Methionine is the signature residue of this site on CopC, a copper resistance protein from Sphingomonadaceae. Several of these flexible, greasy side chains sit close together on its strands and loops, and the binder facing them is a nanobody. The structures here are models, and every effect on binding is a computed estimate that no experiment has checked.

Target: MGKVTTIKLQFSEKLIAATVRADLVMTGMPGMTDHPPMKIAIGSALGKDGKSMTLIPKRALAPGTYRVTWSAAGADTHRKGSDFAFTVK

Starting nanobody: EVQLVESGGGLVQPGGSLRLSCAASGYTGSFYFMGWYRQAPGKGREFVAAILSGGSTAYADSVKGRFTISRDNSKNTVYLQMNSLRAEDTAVYYCAAVPSASSRKGYWGQGTQVTVSS

Structure prediction before any mutation:
Amino acid sequence: MGKVTTIKLQFSEKLIAATVRADLVMTGMPGMTDHPPMKIAIGSALGKDGKSMTLIPKRALAPGTYRVTWSAAGADTHRKGSDFAFTVK
Amino acid sequence: EVQLVESGGGLVQPGGSLRLSCAASGYTGSFYFMGWYRQAPGKGREFVAAILSGGSTAYADSVKGRFTISRDNSKNTVYLQMNSLRAEDTAVYYCAAVPSASSRKGYWGQGTQVTVSS
């Protein structure tokens, strides 16, 4: 089984680096699903082209369910954002 | 086999404080998740507080600002400092933990009674 050490996001447009925010939370884990989302410490880096972002958890992610939430402004100065979930096995 | 043993419960007046402890025995590995749940008579078990091995914490809204969770990783022990106790905090408090090893089921202690009464 592989360890999850990075999360990559790809965007259709260039983002303004100073406006980028991203959060990672653990929403559940094997054997314990009845808890609030728990924040996971991450670092982040915007790609050179401004169209990608790499999230780097401070520790490899344990098996469980997770949610990423991100926001940033594009070149037109409008803020954009979304979220998505994934599972680590 | 892993056993979680709670201590520190008791009878206390409203506004008082208690400190719960939960120590793991029969296991020398680490726990990714350690936490506290409680169950009042006639109610389901509810989440109180949790702490991850990386230090991230979460609290039920009903205890925020009054309870503080902490852990001593060298002893595989989790603590719950309970201040400004209220009658509605009366419950059996259970320790819960999930080993860092993947796929393992969570473990539960036997519980310790906390009673807040005048």

Numbering runs sequentially along each chain, rather than by an antibody scheme. At the start, the nanobody's CDR loops and framework share the target's M26, M29, M32 and M38. Each step makes substitutions in the best nanobody so far, the reference, and is compared with it.

The first step, S53D+G106A, makes predicted binding stronger. In CDR2, S53 only grazes the target's R59, whereas D53 forms a salt bridge with it. In CDR3, the new methyl group of A106 rests against the target's M29. The pose shifts too, so neither substitution can take sole credit. Both enter the reference.

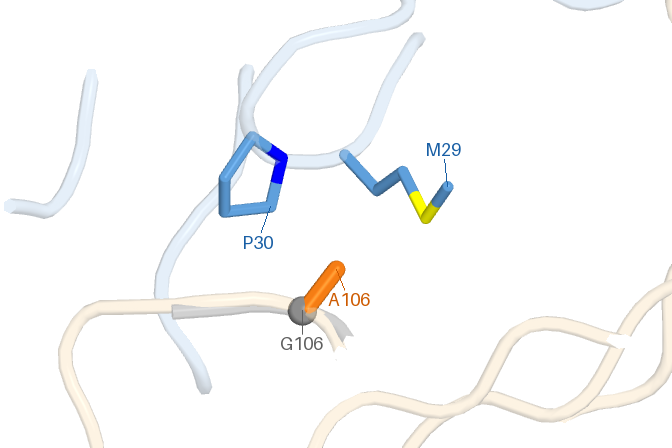
G106A beside target M29 and P30, with the old binder laid onto the new pose; in close-ups, old side chains are gray, new ones orange and target residues blue. Dashes in these pictures mark polar contacts in a single prediction; a bond that most other predictions lack is treated as absent in the text.

S30D+S56V brings a predicted gain and is carried forward. Position 30 in CDR1 has no steady target contact with either side chain. In CDR2, S56 gives up a hydrogen bond to the target's K39 backbone, and V56 leans on M38 instead. Valine plausibly suits that nonpolar neighbor, though its effect is not isolated.

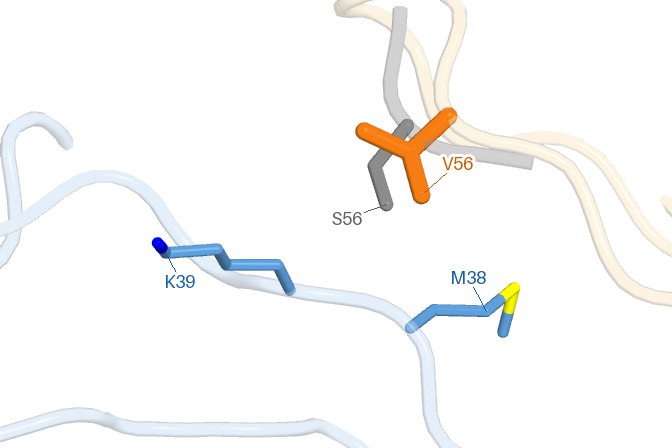
S56V with target M38 and K39.

With L52F+A96K+A106L, predicted binding is much weaker. The model cannot place this variant reliably, so its contacts are unknown. In the reference, L52 of CDR2 touches the target's M38, while A96 and A106 of CDR3 lie by M29. Extra bulk, or a charge among methionines, may be hard to accommodate.

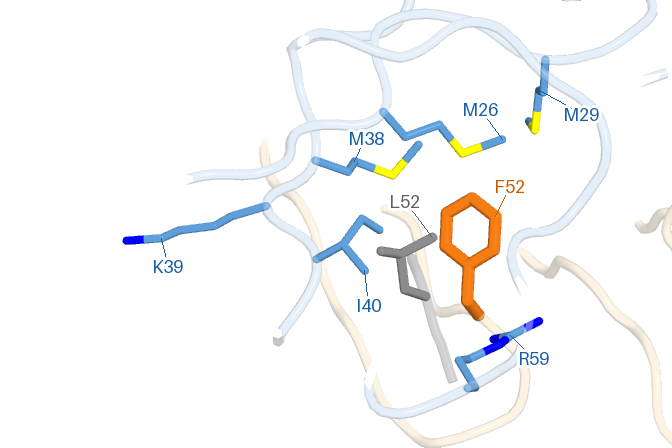
L52F among target M26, M29, M38 and I40.

D53S+G55S+K105R is favored by the calculation and becomes the reference. Restoring S53 trades the salt bridge with target R59 for a hydrogen bond. S55 in CDR2 makes no steady contact, and R105 in CDR3 just brushes the target's P30. Meanwhile, CDR1 engages more closely: the D30 backbone hydrogen-bonds to R59, and Y32 settles against target R59 and L61. That rearrangement may matter more than the salt bridge did.

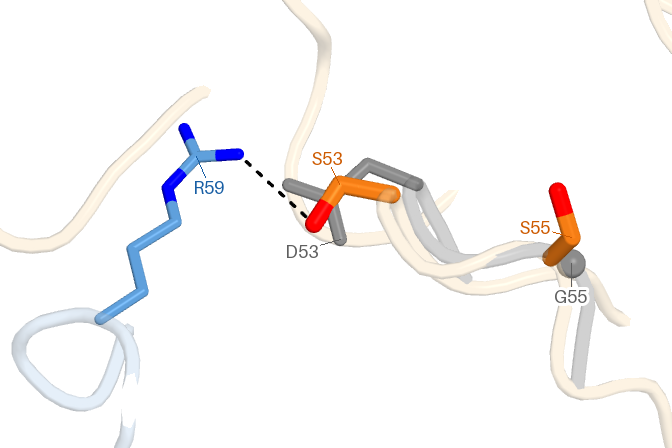
D53S and G55S near target R59.

A large predicted loss follows F33L+L52T. In CDR1, L33 keeps the target's M26 and M29 and reaches M32 and M38, but loses H35, which the phenylalanine ring touched. T52 still meets M38. The nanobody's D30 and Y32 also let go of R59, so touching more methionines is apparently not enough.

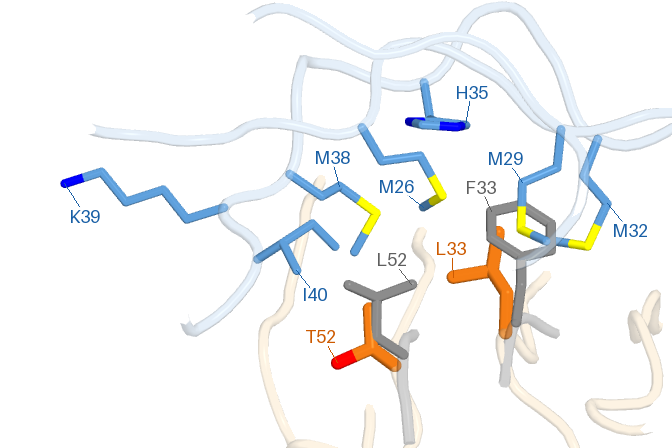
F33L and L52T with target M26, M29, M32, H35 and M38.

The calculation strongly disfavors F31L+A50V and finds no dependable placement for it. F31 in CDR1 only skims the target's R59, while A50 in CDR2 lies against M38. A branched valine might crowd that methionine, but the loss of the ring at 31 could also be responsible.

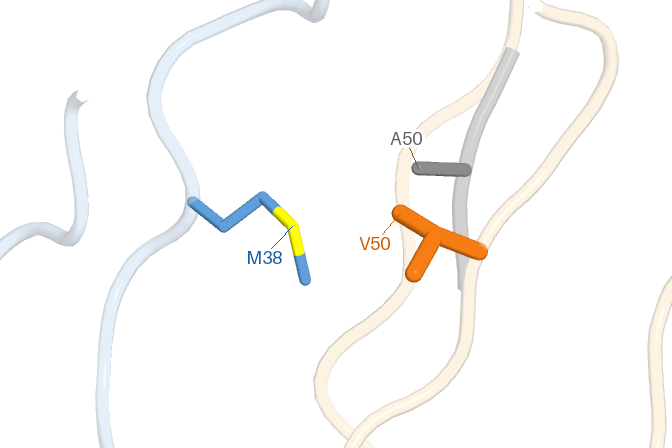
A50V next to target M38.

Y32D+S103T leaves predicted binding far weaker. The nanobody's Y32 spans target R59, L61 and A62; the short, charged D32 touches M29 and A62 in a shifted pose. T103 in CDR3 loses serine's faint contact with the target's P63. Aspartate seems a poor replacement for a broad ring on this partly nonpolar patch.

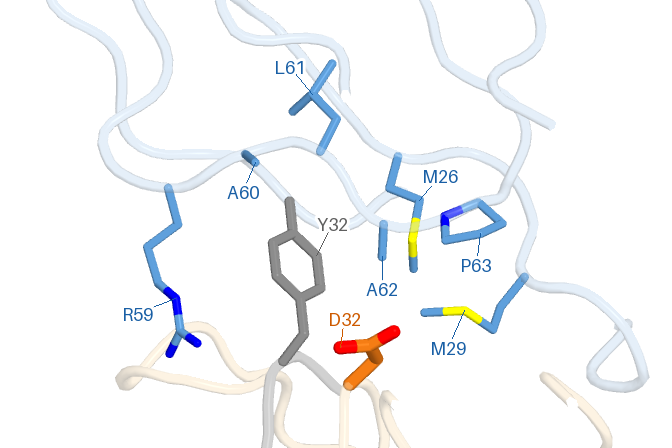
Y32D with target M29, R59, L61 and A62.

Y32D+S103V+R104F also produces a large predicted loss. The nanobody adopts a different pose, in which D32 forms a salt bridge with target R59 and V103 grazes it. F104 in CDR3 nestles among the target's M26, M29, I40, R59 and A62, where R104 had merely brushed P63. These attractive contacts apparently cannot make up for the arrangement they displace.

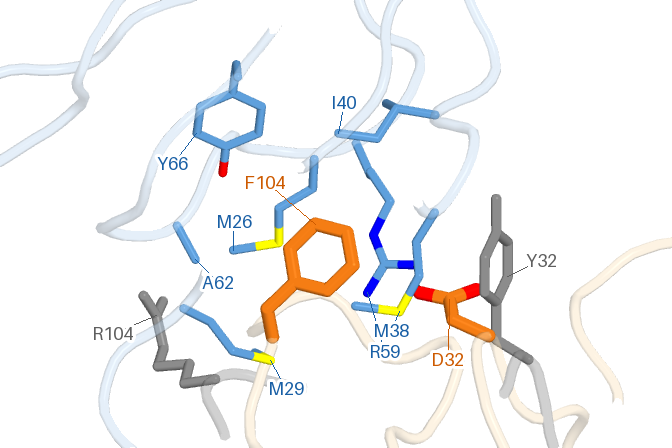
R104F and Y32D near target M26, M29, I40 and R59, with the old binder laid onto the new pose.

For V56S+R105K+A106G, predicted binding is much weaker. All three restore starting residues. S56 regains the target's K39 backbone in place of M38, K105 and G106 hover by the target's G31, and the shifted pose breaks the contacts of D30 and Y32 with R59. This supports V56, R105 and A106 as a group, without ranking them.

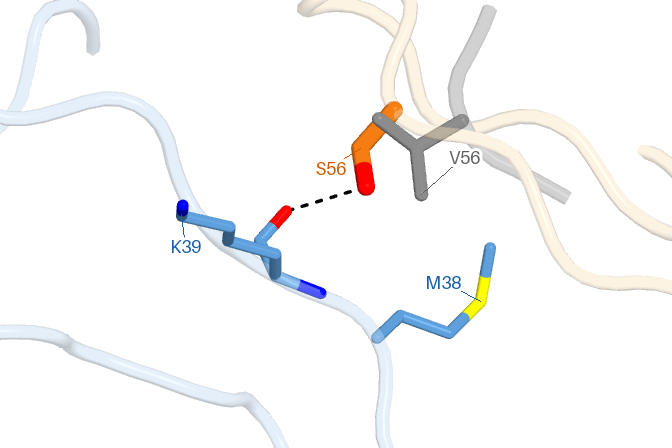
V56S beside target M38 and K39.

L52E+Y59L is heavily disfavored by the calculation, and no trustworthy pose emerges. In CDR2, L52 offers the target's M38 a hydrocarbon surface, and the nanobody's Y59 lightly touches target P36. Pressing a glutamate against methionine is a likely cost, since the charge would lose water without gaining a partner.

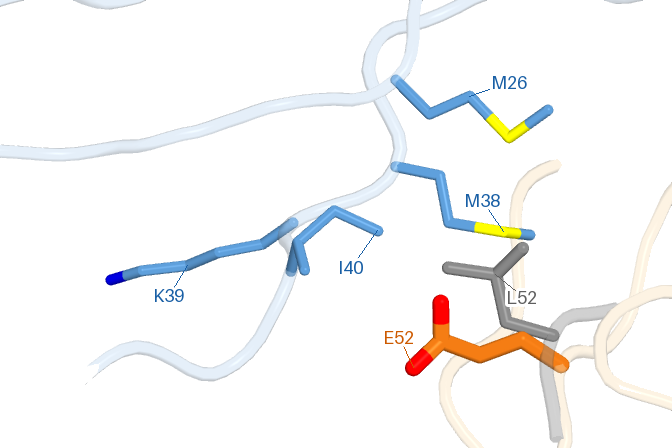
L52E with target M26, M38, K39 and I40.

T57Y+P99V gives a predicted loss, though a less severe one. Position 57 in CDR2 scarcely meets the target's M38 as either threonine or tyrosine. V99 in CDR3 loses proline's slight touch on R59, and the D30 backbone bond to R59 disappears. Removing proline may loosen the loop, but the contacts offer no clear explanation.

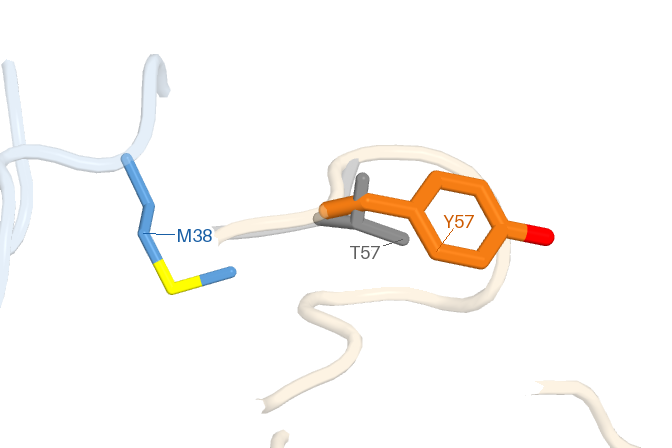
T57Y near target M38.

Predicted binding falls sharply with F33W+T57D, which the model cannot seat with confidence. The nanobody's F33 fits against target M26, M29 and H35, where tryptophan may be too large. D57 also brings a charge close to M38, so the cause remains open.

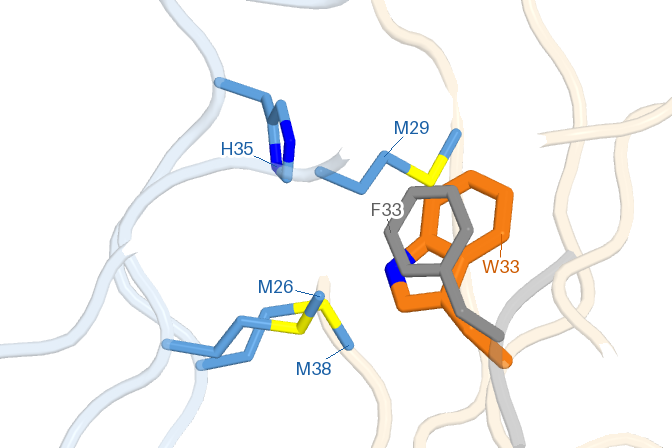
F33W among target M26, M29, H35 and M38.

Y27N+S102W+R104Y comes out as a large predicted loss. In CDR3, W102 lies against the target's K3 and Y104 against M1, replacing only faint contacts. In CDR1, N27 loses tyrosine's light touch on R59. The nanobody's D30 trades its backbone bond to R59 for a salt bridge, and Y32 leaves R59 and L61. New contacts at the rim seem not to repay that disruption.

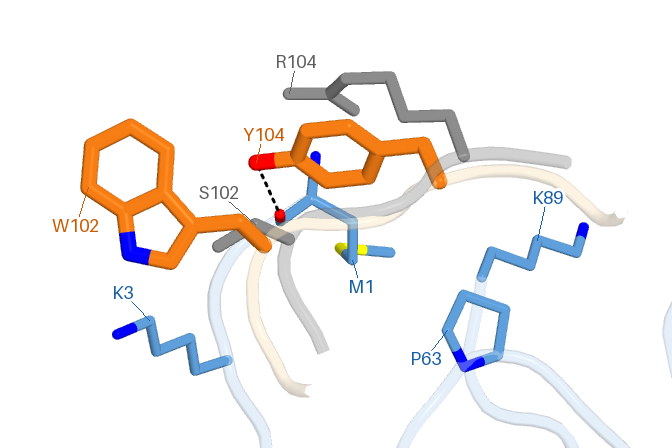
S102W and R104Y with target M1, K3 and P63.

A50W+V56Y is strongly disfavored by the calculation, with no reliable pose to inspect. Both CDR2 positions touch the target's M38 with compact side chains in the reference. Aromatic rings often suit methionine, but there may be no room for them here.

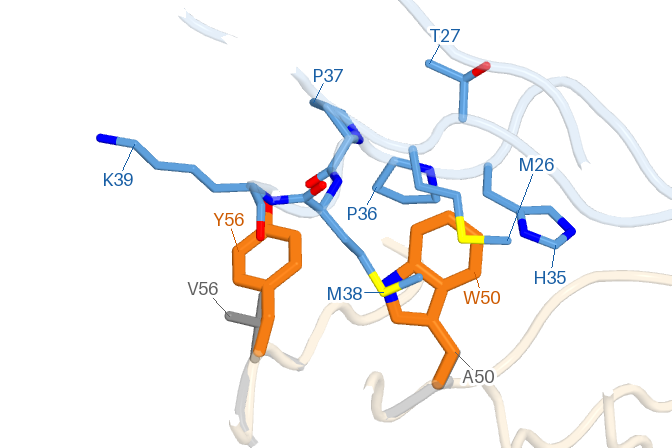
V56Y and A50W near target H35, P36, M38 and K39, with the variant laid onto the earlier design's pose.

Y27E+F33V makes predicted binding far weaker. E27 finds no steady partner, despite the positive charge of the target's R59 nearby. V33 retains target M26 and M29 but, like leucine, misses H35, and the nanobody's D30 and Y32 lose R59. The result is consistent with phenylalanine having the shape this spot needs.

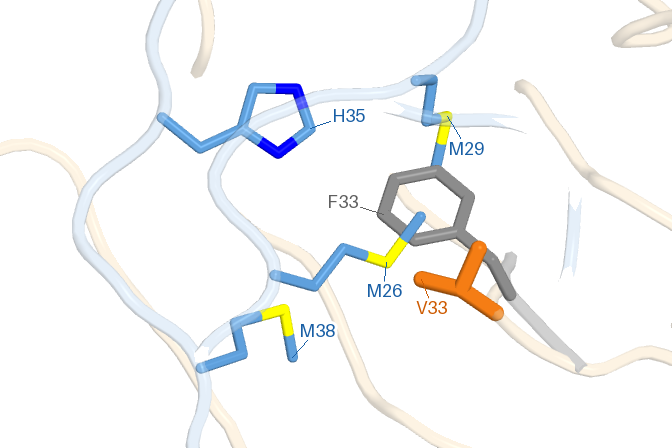
F33V with target M26, M29 and H35.

R104K+R105F brings a large predicted loss. In CDR3, K104 brushes the target's P30 instead of P63, and F105 has no steady contact. The nanobody's D30 gains a salt bridge and S100 a hydrogen bond to R59, but the D30 backbone bond and Y32's hold on R59 and L61 vanish. The arginines hardly touch the target, so their role may be indirect.

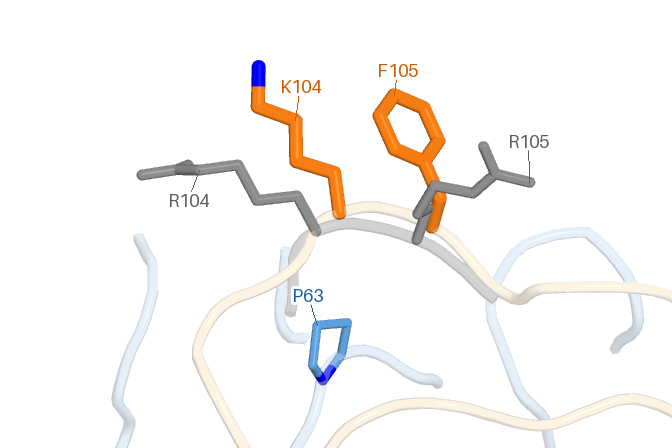
R104K and R105F near target P63.

The best design is therefore the reference from step four, carrying S30D+G55S+S56V+K105R+G106A. Its predicted binding is much stronger than that of the start, and the modeled interface is moderately confident.

Final nanobody: EVQLVESGGGLVQPGGSLRLSCAASGYTGDFYFMGWYRQAPGKGREFVAAILSGSVTAYADSVKGRFTISRDNSKNTVYLQMNSLRAEDTAVYYCAAVPSASSRRAYWGQGTQVTVSS

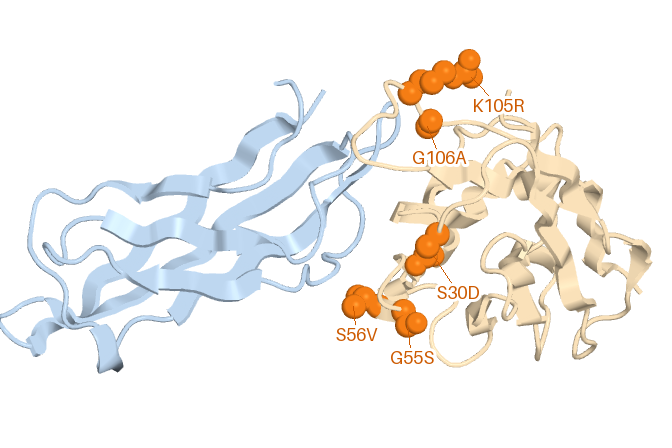
The whole final complex, with the target pale blue, the binder pale orange and side chains that differ from the start as orange spheres.

Every step combines substitutions, so preferences at single positions are inferences. Over the target's methionines, the predictions favor closely fitted nonpolar side chains. The nanobody's F33 covers M26, M29 and H35, with V98 and A106 also meeting M29. Its compact A50, L52, V56 and A58 surround M38. The unchanged framework residues Y37, R45, F47 and W108 complete the cover of target M29, M32, H35 and P36.

At the target's R59, the predictions favor the nanobody's Y32 ring lying across R59, L61 and A62, with hydrogen bonds from S53 and the D30 backbone. They disfavor designs that add bulk or charge around M38, resize F33, or trade that CDR1 arrangement for a salt bridge or large aromatic side chains in CDR3.